User: How does this nanobody sit on its target, the IrrE N-terminal-like domain-containing protein from Corynebacterium aquilae?

Target sequence: MAYSAGIRIIWHNGHARGYYDNERRVISLRNGMSDREARSTLAHELGHALHGDTPTPDPVLHARQERRANEFAARLLIDPAELAVAEAAYGADTFTLARELDVSPHLIDTFRATVRTR

Starting nanobody: QVQLVESGGGLVQPGGSLRLSCAASGFTSPVLLLAWFRQAPGKEREGVSWLVARSDSETYVDSVKDRFTISRHNANNTVYLQMNMLKPEDTAIYYCAAVVLRIGLGEIAIDIYWGQGTQVTVSS

Folding the sequences together gives this model.
């Protein structure tokens, strides 16, 4: 037997690109982002949702939550084989790779950092 | 309709192995991700490993890296978690999860389906 708990996606104005509200089961994305940015932000917030992250005043825990969400988003959106092909074809420039793989540039950096710490 | 059924849990000594299975069926929308989560007594639910459905990309949290392997048998939509070198810290209820993108007229939502859980106990 499976249980489903839907997460609504809504849009907001303001400075934050996105947030996940665990109590209301909502992911909110900032209006006006490019499709690339919105998709990358949504993947990040889904990382919070899967881990049940809630706001914390503890900066160490907050950093851990953010790192997990970024690593989740990078792994969700970036196929390692596609990245390798793009690196071979276009070199290592983060902006170039982000454009080719249609993700926000920081996810390229995040993905590479997780692979290198093996 | 949607069903996620975990099996394979049990009692095992430290250093031992278990293989968890999750039989997944009944999806009418695209599955984005198949995952294993766990919850130890008195702790929050935490991710263990996940598989991106489109690419079969595997991810593991640091505490299980090199000990656990996630895999999928596409013919029967079964997801596995091979757990080796088990430690007492791995004691938890293990849950299978499926993340599904639901697109309807005027609405985009994410549904997360959870199985019932299977107990893994690692104890001398």
């Amino acid at each position: 037997m499976a249980y489903s708990a839907g997460i609504r996606i809504i849009w907001h104005n303001g400075h934050a690109r996105g947030y996940y509200d665990n109590e209301r089961r909502v992911i909110s994305l900032r209006n006006g982002m490019s499709d690339r940015e919105a998709r990358s932000t949504l993947a990040h917030e889904l990382g919070h949702a899967l881990h049940g992250d809630t706001p914390t005043p503890d900066p160490v825990l907050h950093a851990r939550q953010e790192r997990r969400a970024n690593e989740f988003a990078a792994r969700l959106l970036i196929d390692p084989a596609e990245l390798a092909v793009a690196e071979a074809a276009y070199g290592a420039d983060t902006f170039t790779l982000a454009r080719e793989l249609d993700v926000s540039p920081h996810l390229i950096d995040t993905f590479r950092a997780t692979v290198r710490t093996r | 309709q949607v069903q996620l059924v975990e099996s394979g849990g049990g009692l095992v000594q430290p250093g031992g192995s278990l293989r968890l299975s999750c039989a997944a069926s009944g999806f009418t929308s695209p599955v984005l991700l198949l995952a294993w989560f766990r919850q130890a007594p008195g702790k929050e639910r935490e991710g263990v490993s996940w598989l991106v459905a489109r690419s079969d990309s595997e991810t593991y949290v640091d505490s299980v890296k090199d000990r656990f392997t996630i895999s999928r048998h596409n013919a029967n939509n079964t997801v596995y978690l091979q757990m080796n070198m088990l430690k007492p810290e791995d004691t938890a209820i293990y849950y299978c999860a499926a993340v599904v993108l639901r697109i309807g007229l005027g609405e985009i939502a994410i549904d997360i389906y959870w199985g019932q859980g299977t107990q893994v106990t690692v104890s001398s």

Expert: All structures and binding effects here are inferred by computation, not observed. Numbering runs sequentially along each chain, without an antibody scheme.

The binder's CDR3 lies along a target strand: Ile110, Ile112 and framework Trp114 form backbone hydrogen bonds with target Ile7, Ala5 and Tyr3. Binder Val99, Ile110, Ile112 and Phe37 cover a hydrophobic patch comprising target Ile7, Ile9, Leu46 and Leu50. Binder Leu33, Trp50 and Val52 meet the helix carrying target Phe72 and Leu76. This design is the initial baseline.

User: The binder's Arg54, in CDR2, has no lasting hold on the target. Should I expect Arg54Glu to leave binding intact, or change it?

Expert: Change it, for the better, by prediction, so this candidate becomes the baseline. Glu54 makes no lasting contact either. Elsewhere, binder Arg45 gains a hydrogen bond to the target's Leu50 backbone and binder Gln116 meets target Met1, so any benefit is probably indirect.

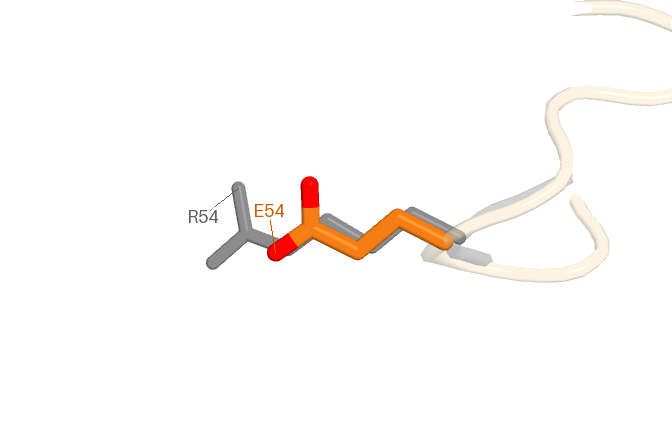
Arg54Glu, with the old side chain gray and the new one orange; target residues, blue in these close-ups, are too distant to appear. Only one of the repeated predictions is pictured each time, with dashes for its possible hydrogen bonds; the description keeps to bonds found in a majority of the models.

User: Binder Ser55 grazes target Asp79, while Ile112 rests against target Ile7 and Leu50. Would Ser55Ala+Ile112Val bind any differently from the baseline?

Expert: Yes, more weakly, in the model. Val112 keeps the backbone bond and Leu50 but loses Ile7. Ala55 leaves the target, as does binder Gln116. The shorter valine may underfill the patch, though neither substitution is isolated.

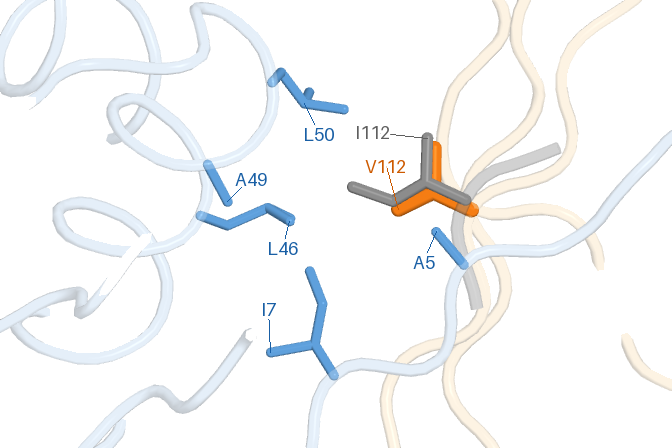
Ile112Val beside target Ala5, Ile7 and Leu50.

User: CDR3's Asp111 skims target Ser4, Ala5 and Gly6. Does Asp111Thr retain, exceed or fall short of the baseline's binding?

Expert: It is predicted to retain it, and the baseline stands. Thr111 skims the same residues, suggesting that the charge matters little here. Binder Glu44 also comes near the similarly charged target Asp53.

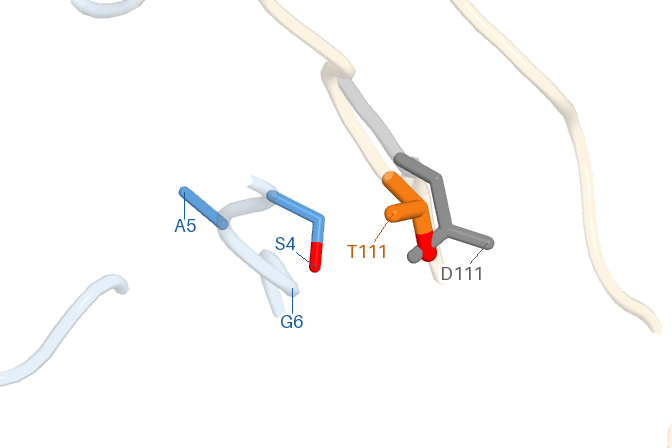
Asp111Thr beside target Ser4, Ala5 and Gly6.

User: CDR2's Ser57 lightly brushes target Arg75 and Pro80, and Ile110 lies against target Ile9 and Leu46. Does Ser57Arg+Ile110Leu make a weaker binder?

Expert: Not weaker; predicted binding is stronger, and both substitutions enter the baseline. Arg57 hydrogen-bonds to the backbone of target Arg75, Leu76 and Ile78 and rests against Asp79. Leu110 keeps its backbone bond and Ile9 but loses Leu46, while binder Gly47 gains a backbone bond to target His51. Arginine suits the exposed carbonyls at a helix end, which plausibly helps, although the two changes come together.

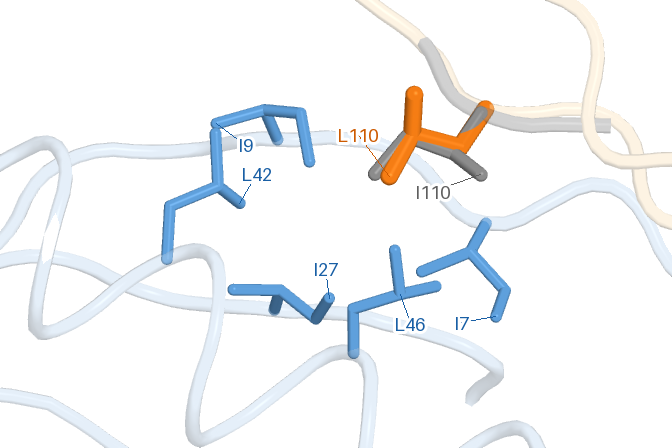
Ile110Leu among target Ile7, Ile9 and Leu46.

User: CDR3's Ile108 meets target Ile9 through both a backbone hydrogen bond and its side chain. Should I worry that Ile108Glu might wreck binding?

Expert: Yes, binding is predicted to worsen, so Ile108 stays. Glu108 preserves the backbone bond but loses the side-chain contact. A carboxylate is probably a poor cover for hydrophobic Ile9.

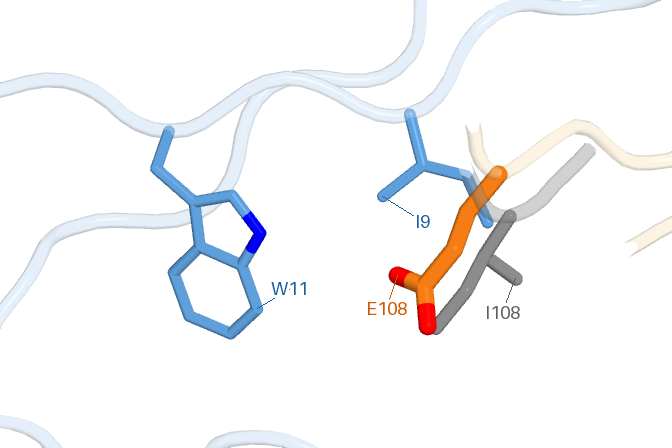
Ile108Glu near target Ile9 and Trp11.

User: Ile103 is in CDR3 but does not engage the target. Ile103Ala: keep or toss, binding-wise?

Expert: Either, since computed binding is about the same; the baseline keeps isoleucine. Ala103 also stays off the target, so bulk here seems dispensable. Binder Tyr60 gains a backbone bond to target Arg75, without evident benefit.

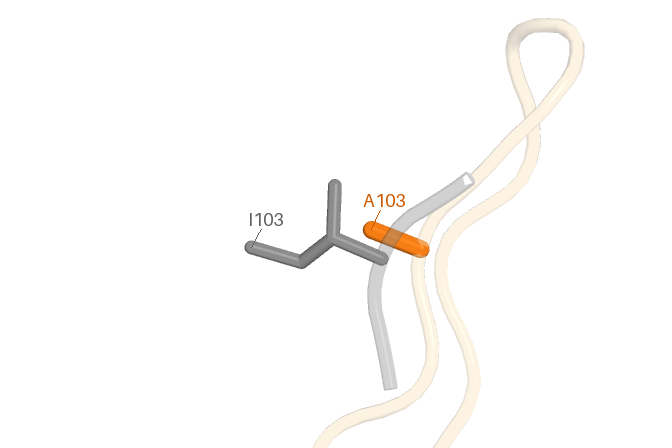
Ile103Ala, with no target residue close enough to draw.

User: In CDR3, Val99 touches target Leu46 and Leu50, Glu107 forms a salt bridge with Arg8, Ile112 covers Ile7 and Leu50, and Tyr113 leans on Ser4. Should I expect Val99Leu+Glu107Trp+Ile112Leu+Tyr113Ser to change binding?

Expert: Yes, greatly for the worse, by prediction, so it is dropped. Trp107 forfeits the salt bridge and Leu99 loses Leu50, whereas Leu112 keeps its contacts and Ser113 adds a hydrogen bond to Ser4. Binder Arg45 and Gly47 lose their hydrogen bonds, and Arg57 its bond to target Ile78. The binder may sit less snugly, but no single substitution can be blamed.

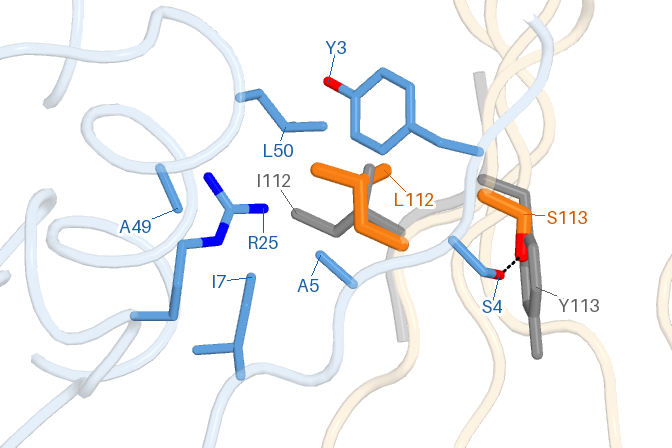
Ile112Leu+Tyr113Ser near target Ser4, Ile7 and Leu50.

User: Arg57 bonds to the target backbone at the helix end, and Leu110 lies on target Ile9. Would Arg57Trp+Leu110Phe bind any differently?

Expert: Yes, the model has it binding more weakly, and the baseline holds. Phe110 reaches target Ile27, Leu42 and Leu46 as well as Ile9. Trp57 lies against Asp79 and Pro80 but lacks arginine's hydrogen bonds. Their loss may outweigh the added hydrophobic contact, or phenylalanine may crowd the patch.

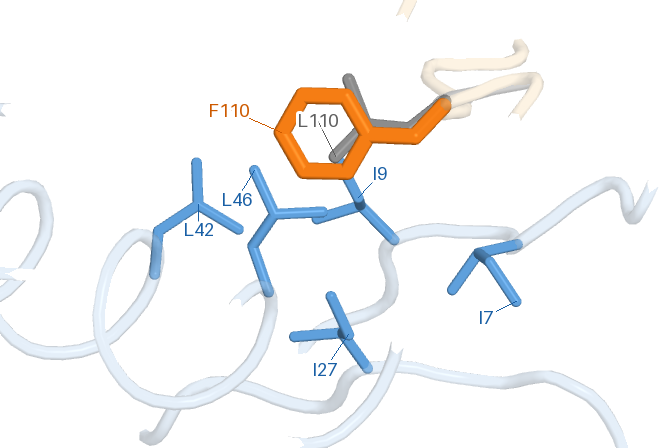
Leu110Phe among target Ile9, Ile27, Leu42 and Leu46.

User: CDR2's Val52 just reaches target Leu76, near Arg57's hydrogen bonds. Does Val52Thr+Arg57Ile retain, exceed or fall short of the baseline?

Expert: It falls far short in predicted binding and is discarded. Thr52 still grazes Leu76, but Ile57 loses touch with the target. Isoleucine's side chain cannot donate hydrogen bonds, which again points to Arg57, though a more polar residue 52 could contribute.

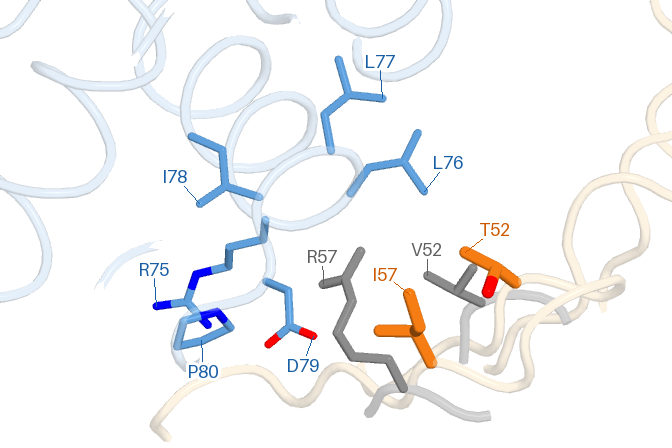
Arg57Ile+Val52Thr near target Arg75, Leu76, Ile78 and Asp79.

User: Binder Ile108 covers target Ile9, and Tyr113 leans on target Ser4. Does Ile108Tyr+Tyr113Leu make a weaker binder?

Expert: Yes, a weaker one is predicted, so neither is kept. Tyr108 retains only its backbone bond, and Leu113 gives up Ser4 for a faint touch on target Tyr3, although binder Ile112 picks up target Ala49. Like glutamate, tyrosine fails to cover Ile9, suggesting that a compact aliphatic side chain fits best.

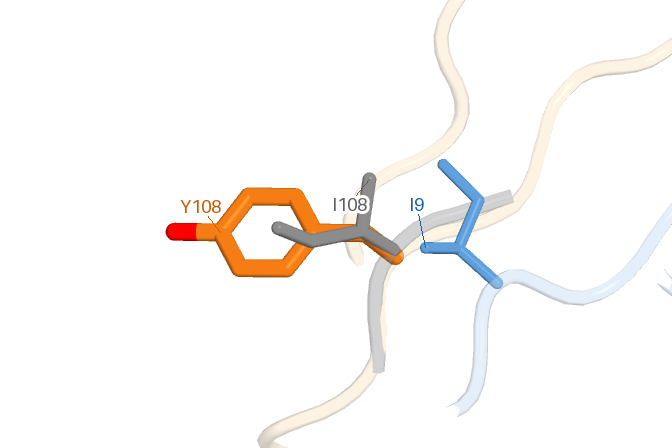
Ile108Tyr beside target Ile9.

User: Ile112 bonds to the target's Ala5 backbone and sits against Ile7 and Leu50, with Tyr113 on Ser4. Should I worry about Ile112Phe+Tyr113Arg?

Expert: Yes, predicted binding is far worse, and the baseline stays. The model cannot place this binder reliably, so there are no contacts to interpret. A ring at 112 may be too bulky between strand and helix, but Arg113 could also be responsible.

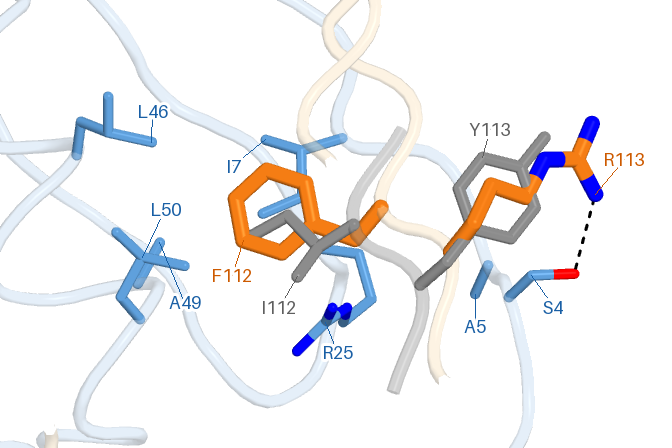
Ile112Phe+Tyr113Arg near target Ser4, Ala5, Ile7 and Leu50.

User: Val52 grazes target Leu76, and CDR3's Ala109 skims target Ile7, Arg8 and Ile9. Val52Ile+Ala109Ile: keep or toss?

Expert: Keep; computed binding improves, making this the baseline. Ile52 settles against Leu76 and Ile109 against target Gly6, though binder Gly47 loses its bond to His51. Larger aliphatic side chains probably close small gaps, but their separate shares are unknown.

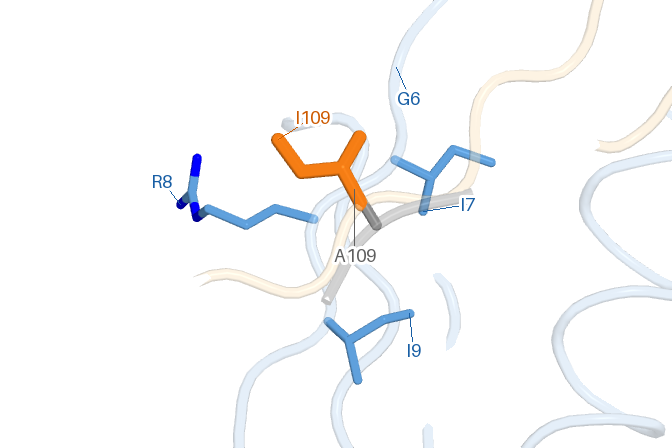
Ala109Ile beside target Gly6, Ile7, Arg8 and Ile9.

User: Binder Ile52, Ile109 and Leu110 now touch target Leu76, Gly6 and Ile9 respectively, while Glu54 stays clear. Should I expect Ile52Thr+Glu54Ser+Ile109Thr+Leu110Ile to leave binding intact?

Expert: No, it is expected to change for the worse, so it is set aside. Thr52 only brushes Leu76. Thr109 touches Gly6 and Ile7, Ile110 keeps leucine's contacts, and Ser54 stays clear. Thinner cover of Leu76 is a possible cause, though these substitutions cannot be separated.

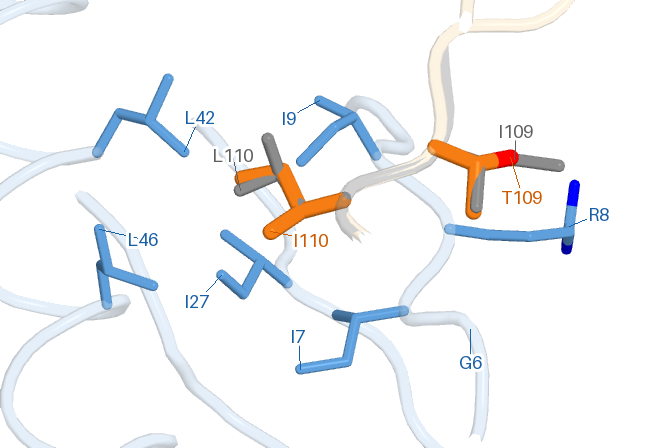
Leu110Ile+Ile109Thr near target Gly6, Ile7 and Ile9.

User: CDR2's Ala53 is off the interface, and Asp111 skims target Ala5 and Gly6. Would Ala53Ile+Asp111Thr bind any differently?

Expert: No, essentially no differently in the prediction, and the baseline is unchanged. Ile53 stays off the target, Thr111 settles on Gly6, and binder Ile112 reaches target Ala49. These small additions apparently count for little.

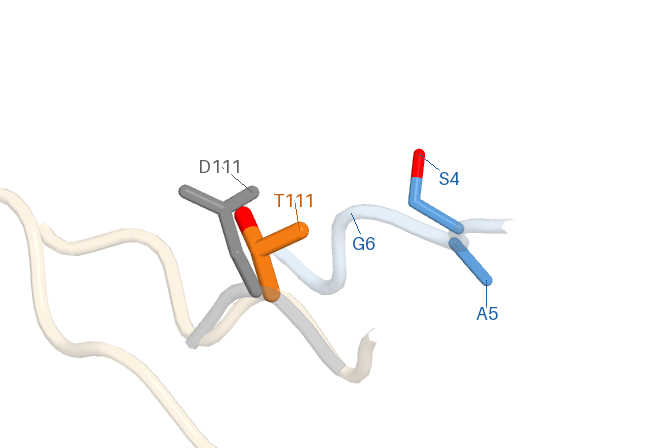
Asp111Thr next to target Ser4, Ala5 and Gly6.

User: Asp56 and Glu58 in CDR2 and Val100 in CDR3 make no lasting contact, while Asp111 grazes the target strand. Does Asp56Gly+Glu58Gly+Val100Thr+Asp111Thr retain, exceed or fall short of the baseline?

Expert: It exceeds it in predicted binding and becomes the baseline. Gly56, Gly58 and Thr100 remain off the target, and Thr111 touches it only lightly. Binder Ile112 gains target Ala49, while Val99 loses Leu46. The contacts do not explain the gain. Asp111Thr alone is neutral on an earlier baseline, so the other changes may matter, perhaps by letting the loop around Arg57 relax.

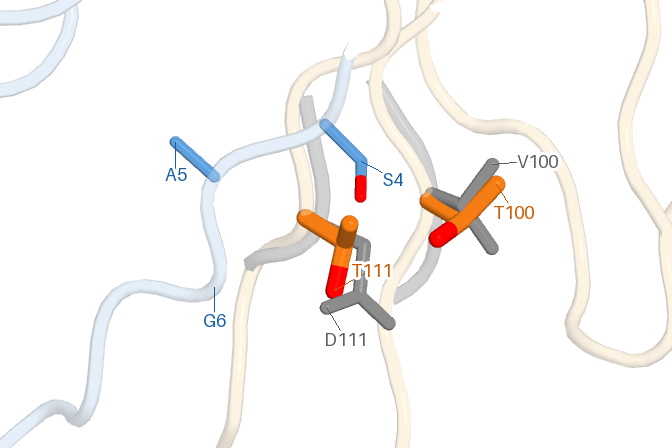
Asp111Thr+Val100Thr, with target Ser4, Ala5 and Gly6.

User: Ile52 rests on target Leu76, and Ile112 nestles among target Ile7, Ala49 and Leu50. Does Ile52Met+Ile112Trp make a weaker binder?

Expert: Yes, a far weaker one by prediction, and it is rejected. No trustworthy bound arrangement emerges. That echoes the Phe112 candidate and suggests limited room at 112, though Met52 is not tested alone.

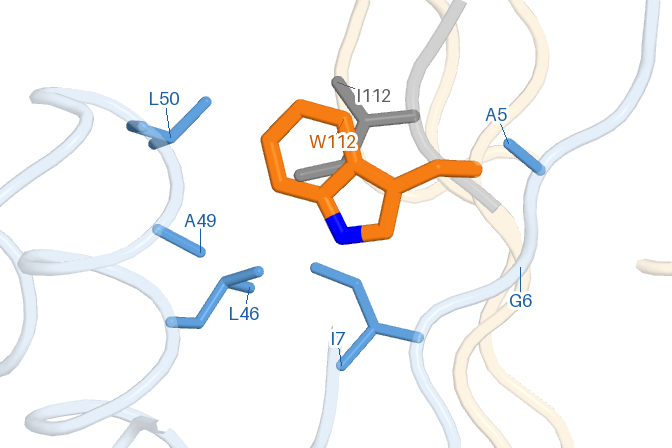
Ile112Trp among target Ile7, Leu46, Ala49 and Leu50.

User: Which design comes out best overall?

Expert: The one carrying Val52Ile+Arg54Glu+Asp56Gly+Ser57Arg+Glu58Gly+Val100Thr+Ala109Ile+Ile110Leu+Asp111Thr. Its predicted binding is far better than the start's, and its interface is modelled with confidence.

Final nanobody: QVQLVESGGGLVQPGGSLRLSCAASGFTSPVLLLAWFRQAPGKEREGVSWLIAESGRGTYVDSVKDRFTISRHNANNTVYLQMNMLKPEDTAIYYCAAVTLRIGLGEIILTIYWGQGTQVTVSS

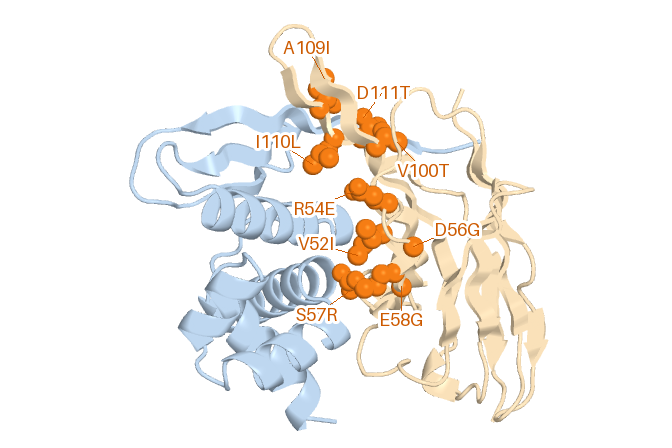
The final complex, target pale blue and binder pale orange, with side chains that differ from the start as orange spheres.

User: What does this target want from a binder?

Expert: The predictions favor backbone pairing of binder residues 108, 110, 112 and 114 with target Ile9, Ile7, Ala5 and Tyr3, backed by aliphatic side chains: Ile108 and Leu110 over Ile9, Ile109 on Gly6, and Ile112 against Ile7, Ala49 and Leu50.

At the helix end, they favor Arg57 hydrogen-bonding to the target backbone, with hydrophobic Ile52 on Leu76. The final model also has binder Leu33 and Trp50 on target Phe72, and salt bridges from binder Glu44 and Asp62 to target Arg68 and Arg75, though no candidate tests these. Binder positions 103 and 111 appear tolerant.

The predictions disfavor glutamate at 108. From combined substitutions, and so less certainly, they also argue against aromatic rings at 108 or 112, valine at 112, threonine at 52, and giving up Arg57, Glu107 or Tyr113.